Substitutions in a minibinder against an HTH hxlR-type domain-containing protein

Our target was an HTH hxlR-type domain-containing protein from Bacteroidota, with this sequence: MSTYQRKTPLKNDCAIEKALHVISGKWKPAILSTLLQHNLRLKDIQQGLPEASKRALTQQLGEMLNDGLIQKKDFDVYPKRTEYSITPLGSKLVTVFESLTEFGENL

The starting minibinder had this sequence: MTAKELFEALGKAQFEGRPREEIKAIAREAQRLVGVSPEKIERLDSNAKDPASLGFYVLYVVALLMRKMEQ

A model of the two together, with the target as the first chain:
Amino acid sequence: MSTYQRKTPLKNDCAIEKALHVISGKWKPAILSTLLQHNLRLKDIQQGLPEASKRALTQQLGEMLNDGLIQKKDFDVYPKRTEYSITPLGSKLVTVFESLTEFGENL
Amino acid sequence: MTAKELFEALGKAQFEGRPREEIKAIAREAQRLVGVSPEKIERLDSNAKDPASLGFYVLYVVALLMRKMEQ
């Protein structure tokens, strides 16, 4: 059984190396699919992925934020509300995963 | 069901954290609607054995539905 290892993105990686770094993370497809319909709070994402630890989700959400795949919005209300949403770049990643699945079906 | 209805049903089931087999039933119906062969549906469905692989599977099916809805 392989162990998940998050590779640190290199500043000077070529485009394909950057893409391969960005797609690593076992919860990222599930996070993307839930965000395609609604902007969600962390607790909403956790509700849809109850087997994922809060630490793992927070780490992968942070990676996706840093990579520009999602964004978060802080509402100026009491109590404070923070929602995640998919970016245009994150939406493009959906078709990348679809293509990888189609490719894998031919192996 | 229509592609839009299946897209919404799949998203709702994910949001609610419904059991894997319930999510898969929606995903299989979505694939049949868009014309995926029964043999391919069985392979993709059977490979979704845990929460992480279910995420990959559902994202693929969502992508198919989104393309169908744009037609």

All the structures and outcomes you will see were computed, not measured in an experiment.

We began with F15Y, in the binder's first helix, where Phe15 lay against the target's Leu40 and Asp44 and made a backbone hydrogen bond to Gln47. Against the starting design, F15Y was predicted to leave binding about the same, and it was not kept. Tyr15 made the same contacts, which suggested that its added hydroxyl had little to offer here.

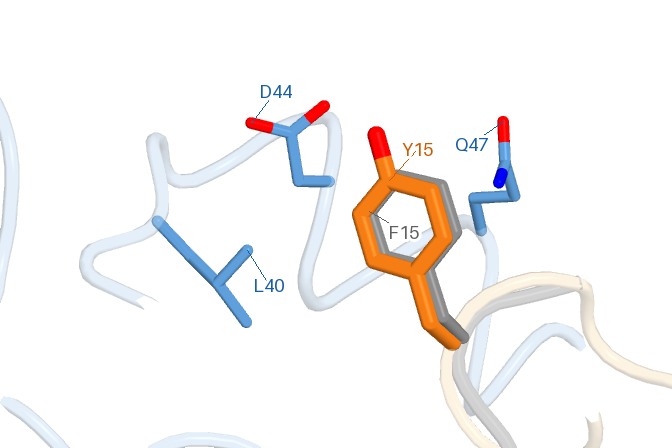
F15Y beside the target's Leu40, Asp44 and Gln47, with the old side chain in gray, the new one in orange and target residues in blue. The close-ups each come from a single predicted structure, whose polar contacts are dashed; the discussion ignores those that don't recur across predictions.

Next came A63Y, in the fourth helix, where the binder's small Ala63 rested against the target's Glu98. Probably, A63Y left the binder holding the target far less tightly, so alanine stayed. Tyr63 reached the target's Val94 as well as Glu98, and the binder's Lys40 gained a salt bridge to target Glu105, but the binder's Tyr60 no longer nestled against target Glu102. The large ring may have crowded a closely fitting stretch of helix.

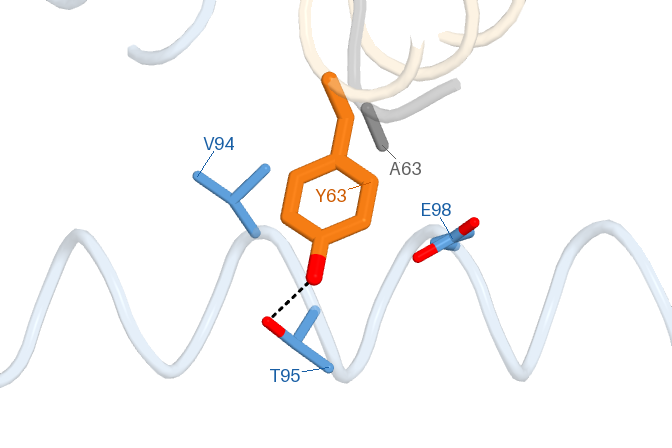
A63Y with the target's Val94, Thr95 and Glu98.

A52M changed an alanine earlier in that helix, one that touched the target's Lys26. With A52M, the binder was expected to bind much as before, and the starting design stood. Met52 still met Lys26. Elsewhere, the binder's Pro51 traded target Glu51 for Lys26, its Val62 gained target Leu36, and its Gln14 lost target Thr34. These shifts may simply have balanced out.

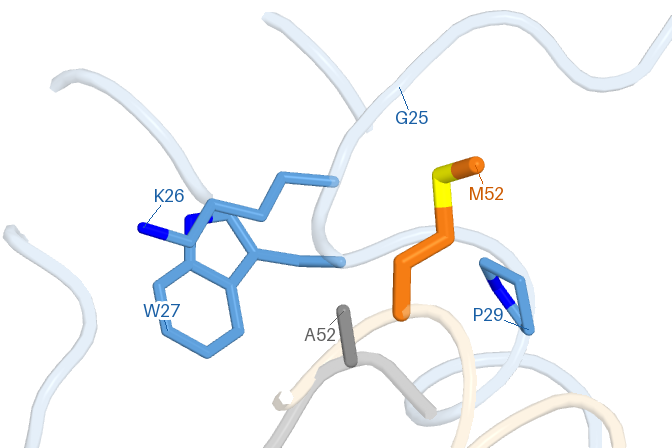
A52M with the target's Gly25, Lys26, Trp27 and Pro29.

P51H+A52D changed the same alanine together with the binder's Pro51, which sat against the target's Trp27 and Glu51. In predicted binding, the advantage went to the starting design by a wide margin. His51 kept proline's partners, added target Lys26 and hydrogen-bonded to Glu51, while Asp52 still touched Lys26 and the binder's Gln14 lost target Thr34. Partly burying polar groups may have cost more than the new bond repaid, but neither substitution could be blamed alone.

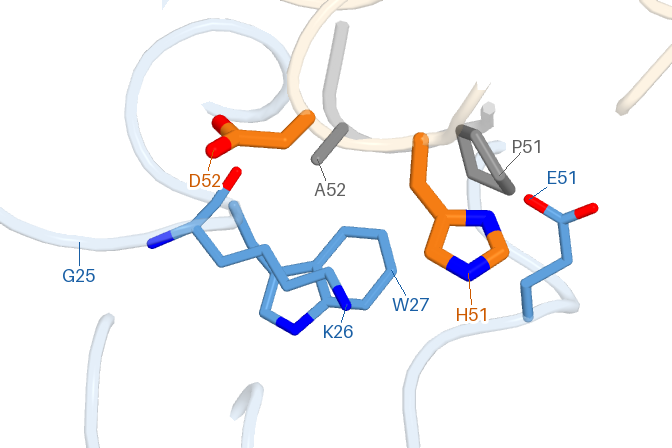
P51H+A52D with the target's Gly25, Lys26, Trp27 and Glu51.

F15L+L44R replaced the binder's Phe15, next to target Leu40 and Asp44, and its Leu44, which leaned from the third helix onto target Glu105. The pair was predicted to leave affinity roughly unchanged and was not carried forward. Leu15 lost Asp44 but kept its other partners. Arg44 formed a salt bridge with Glu105, while the binder's Lys40 and Arg43 lost theirs to target Glu102 and Glu105. The added charge seemed to displace existing pairings.

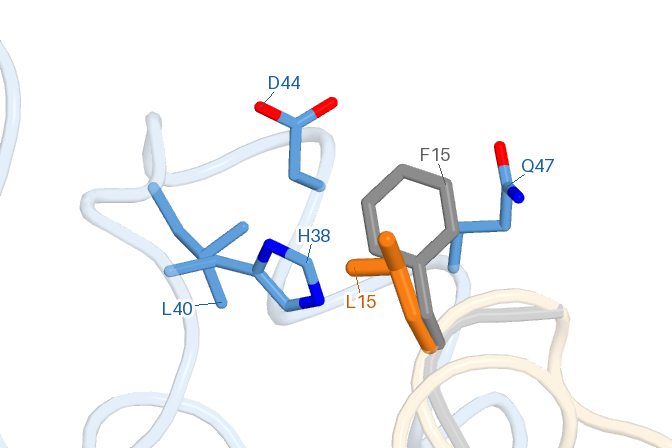
F15L with the target's His38, Leu40, Asp44 and Gln47.

G11A+G17N replaced two binder glycines: Gly11, in the first helix, grazed the target's Gln37, and Gly17, in a loop, just reached its Gln47 and Gly48. Against the starting design, this variant was predicted to be a poorer binder and was dropped. Ala11 settled against Gln37, Asn17 met target Gly48 and Pro50, and the binder's Ala52 gained target Trp27. However, the binder's Phe15 lost its backbone hydrogen bond to Gln47. Perhaps one or both glycines had allowed the geometry that bond needed.

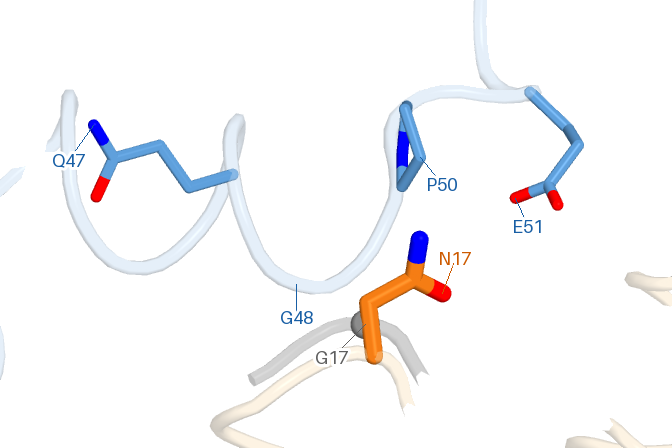
G17N with the target's Gln47, Gly48, Pro50 and Glu51.

T2S took us to the loop at the binder's amino terminus, where Thr2 had no lasting contact with the target. In the prediction, T2S left the binder holding the target more tightly, and this became the best design so far. Ser2, shorter by a methyl group, did not engage the target either, so the contacts did not explain the gain.

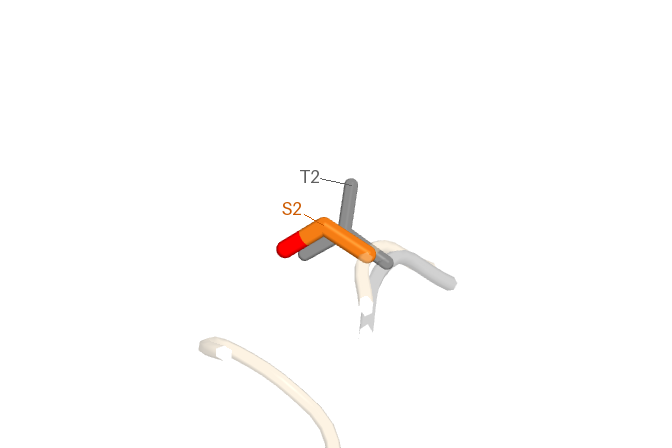
T2S, with no target residue close enough to be drawn.

On that new background, Q14F replaced a first-helix glutamine that hydrogen-bonded to the target's Ser33 and touched Thr34. With Q14F, the binder was expected to bind far less avidly, and glutamine stayed. Phe14 spread over the target's Ala30, Ser33, Thr34 and Leu49, but its ring could not supply the hydrogen bond. Although the binder's Ala52 gained target Trp27, its Phe15, Leu59 and Met66 lost their links to target Gln47, Ser33 and Leu36, respectively. Extra hydrophobic surface apparently could not replace a well-placed polar group.

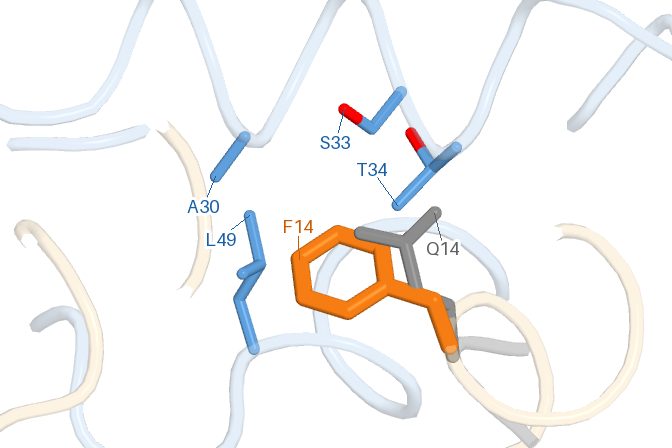
Q14F with the target's Ala30, Ser33, Thr34 and Leu49.

Q14N kept the amide of that same glutamine, beside target Ser33 and Thr34, but shortened the side chain by one carbon. Predicted binding favored the best design so far by a wide margin. Asn14 still hydrogen-bonded to Ser33, yet it lost Thr34, and the binder's Phe15 again lost its bond to target Gln47. Taken together, the two variants suggested that glutamine's reach mattered along with its polarity.

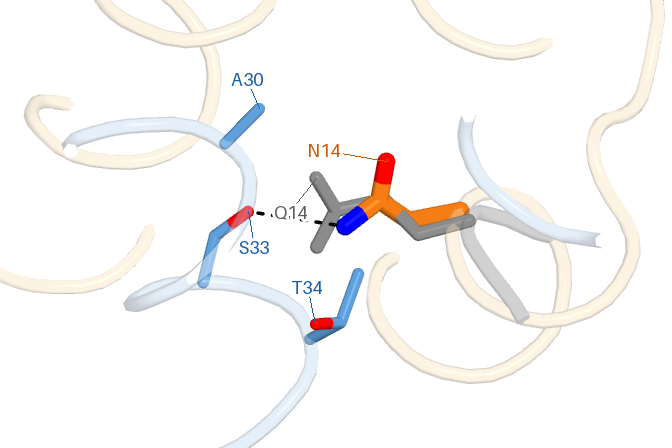
Q14N with the target's Ala30, Ser33 and Thr34.

F7M lay earlier in the first helix, where the binder's Phe7 rested on the target's Gln37 and made a backbone hydrogen bond to it. The substitution was predicted to compromise affinity and was set aside. Met7 retained both interactions, so the contacts offered no clear reason. Possibly a flat, rigid ring covered Gln37 better than a flexible chain did.

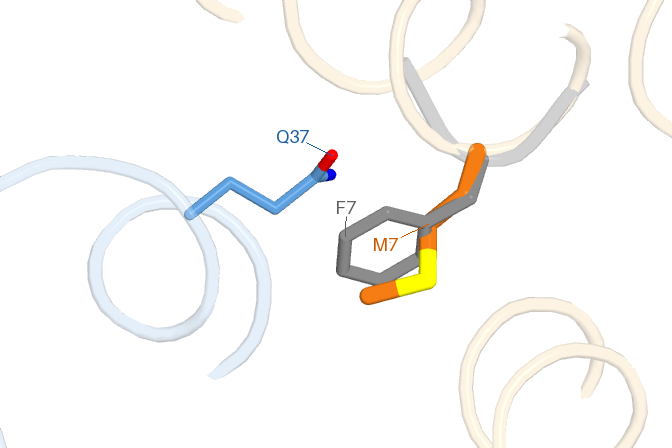
F7M with the target's Gln37.

K40N changed the third-helix lysine that formed a salt bridge with the target's Glu102. Against the best design so far, K40N was predicted to make a far poorer binder, so lysine remained. Asn40 only brushed target Glu105, and the binder's Tyr60 also lost its hydrogen bond to Glu102. A long, positive side chain likely suited this acidic patch and helped hold Glu102 in place for the tyrosine.

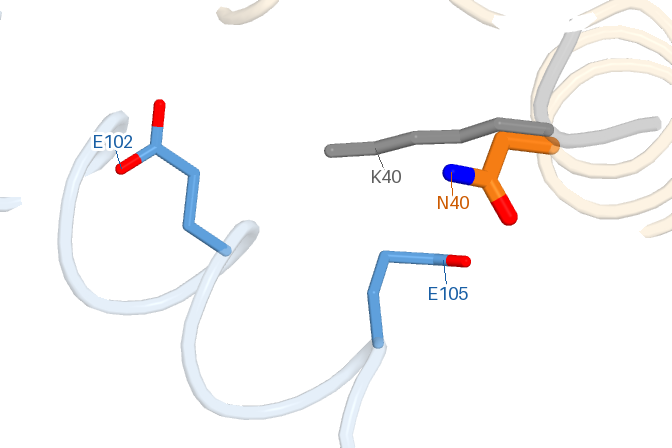
K40N with the target's Glu102 and Glu105.

One helical turn along, L44G removed the binder's leucine side chain from beside the target's Glu105. As modelled, L44G left the binder holding the target less tightly, and it was discarded. Gly44 made no persistent contact, and the salt bridge to Glu105 passed from the binder's Arg43 to its Lys40. Lost packing may have been responsible, along with glycine's tendency to loosen a helix.

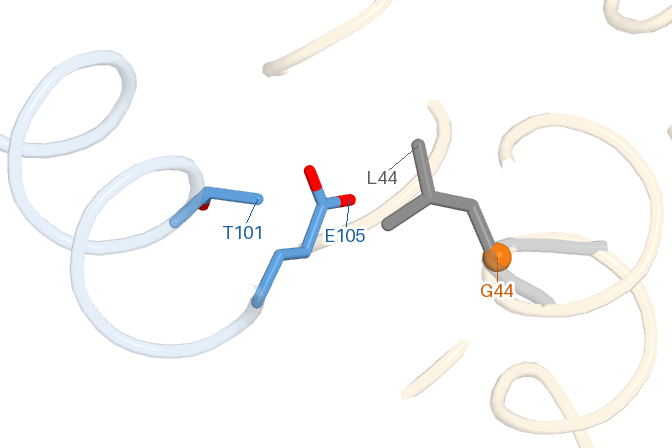
L44G with the target's Thr101 and Glu105.

V62L+R67M changed two residues in the binder's fourth helix: Val62 touched the target's Leu36, and Arg67 formed a salt bridge with its Glu98. With this pair, the binder was expected to bind far less avidly, and neither substitution was kept. The variant could not be placed reliably on the target, so its contacts were unknown. Methionine lacked the charge for a salt bridge and leucine added bulk, but either explanation remained a guess.

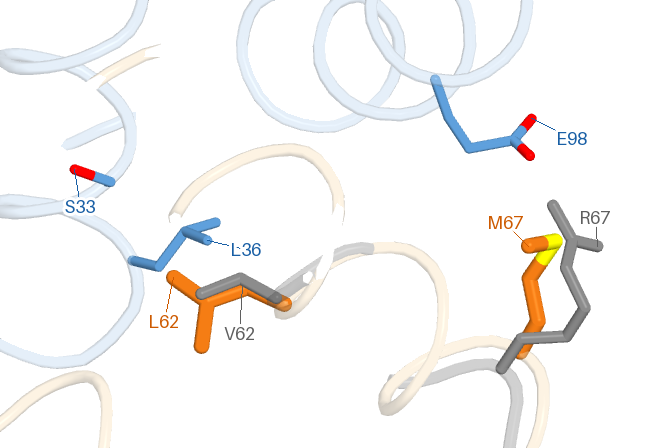
V62L+R67M with the target's Ser33, Leu36 and Glu98.

P51G returned us to the early part of the fourth helix and the proline against the target's Trp27 and Glu51. In predicted binding, the advantage went to the variant, and P51G joined T2S in the best design so far. Gly51 made a backbone hydrogen bond to target Glu51, which also gained a salt bridge from the binder's Arg20. The binder's Ala52 took up contact with Trp27, and its Gln14 settled against target Ser33. Removing the proline ring freed a backbone amide and may have let the glutamate approach.

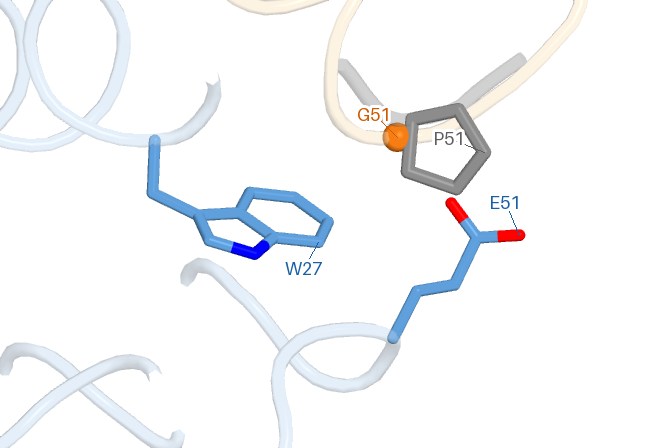
P51G with the target's Trp27 and Glu51.

V62A then trimmed the fourth-helix valine that contacted the target's Leu36. The substitution was predicted to boost affinity, and it was carried forward. Ala62 scarcely reached Leu36, and no new contact accounted for the gain. A smaller side chain may have eased the fit, and alanine generally favors a helix more than branched valine does.

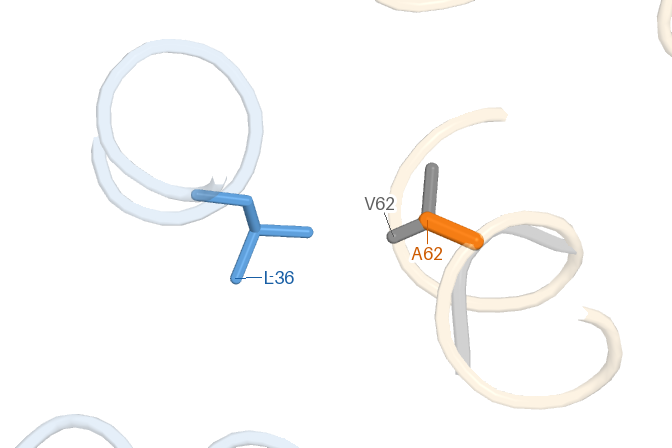
V62A with the target's Leu36.

L33A+F56S changed the binder's Leu33, in the second helix and without a regular target partner, and its Phe56, which lay in the fourth helix against target Pro29. Against the best design so far, this variant was predicted to be a better binder, and both substitutions were kept. Ala33 still had no partner, and Ser56 only skimmed target Pro29 and Ala30. Meanwhile, the binder's Val58 gained target Ser33 and its Leu59 gained target Leu36. Less bulk may have let the helix seat more closely, though neither substitution was tested alone.

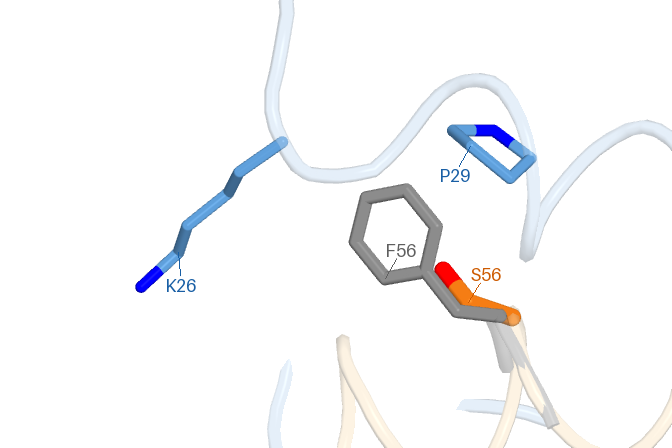
F56S with the target's Lys26 and Pro29.

K40T+G51M replaced the binder's Lys40, paired with target Glu102, and its Gly51, whose backbone bonded to target Glu51. By the prediction, the pair left the binder holding the target less tightly, and it was not adopted. Thr40 lost the salt bridge and hardly reached target Glu105. Met51 touched the target's Trp27, Leu49, Pro50 and Glu51 but lacked the backbone bond. K40N made the lost lysine a plausible cause, although the two effects could not be separated here.

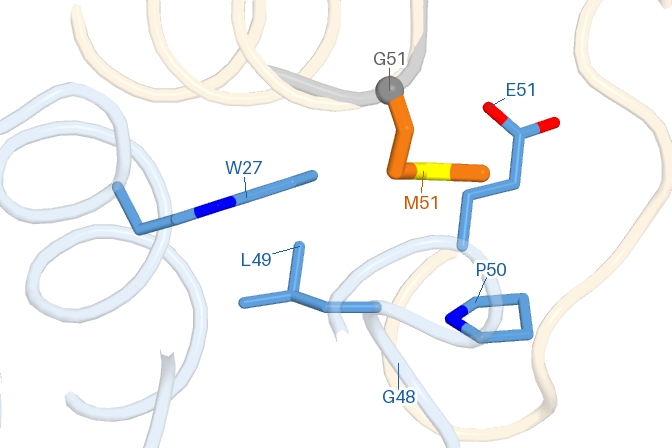
G51M with the target's Trp27, Gly48, Leu49, Pro50 and Glu51.

The best design overall therefore carried T2S+L33A+P51G+F56S+V62A. It was predicted to bind far better than the start, with a confidently modelled interface, and this was its sequence: MSAKELFEALGKAQFEGRPREEIKAIAREAQRAVGVSPEKIERLDSNAKDGASLGSYVLYVAALLMRKMEQ

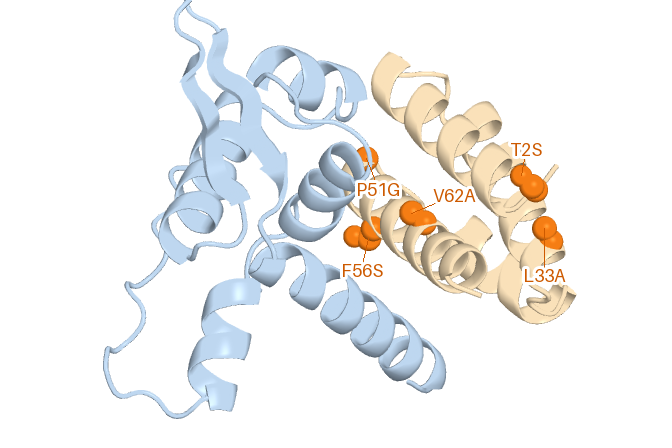
The whole final complex, with the target in pale blue, the binder in pale orange and the side chains that differ from the start as orange spheres.

So what did this target want from a binder? In the first helix, the predictions favored phenylalanine over methionine at position 7, against target Gln37, and glutamine at 14, polar and long enough for target Ser33 and Thr34. Position 15 was more tolerant, accepting tyrosine or, alongside L44R, leucine. Facing the target's acidic Glu98, Glu102 and Glu105, the favored design kept the positive Arg67, Lys40 and Arg43, with the clearest evidence for Lys40, and the substantial side chain of Leu44. The binder's hydrophobic Leu59 and hydrogen-bonding Tyr60 made broad contacts, though neither was varied.

Around those two residues, the predictions favored small side chains in the fourth helix: glycine at 51, offering its backbone to target Glu51, alanine at 62 and 63, and serine at 56 when paired with alanine at binder position 33. They argued against a bulky ring at 14 or 63, a shorter amide at 14, a neutral residue at 40, glycine at 44, and replacing the glycines at 11 and 17 together. Above all, they favored preserving well-placed hydrogen bonds and salt bridges over simply touching more of the target.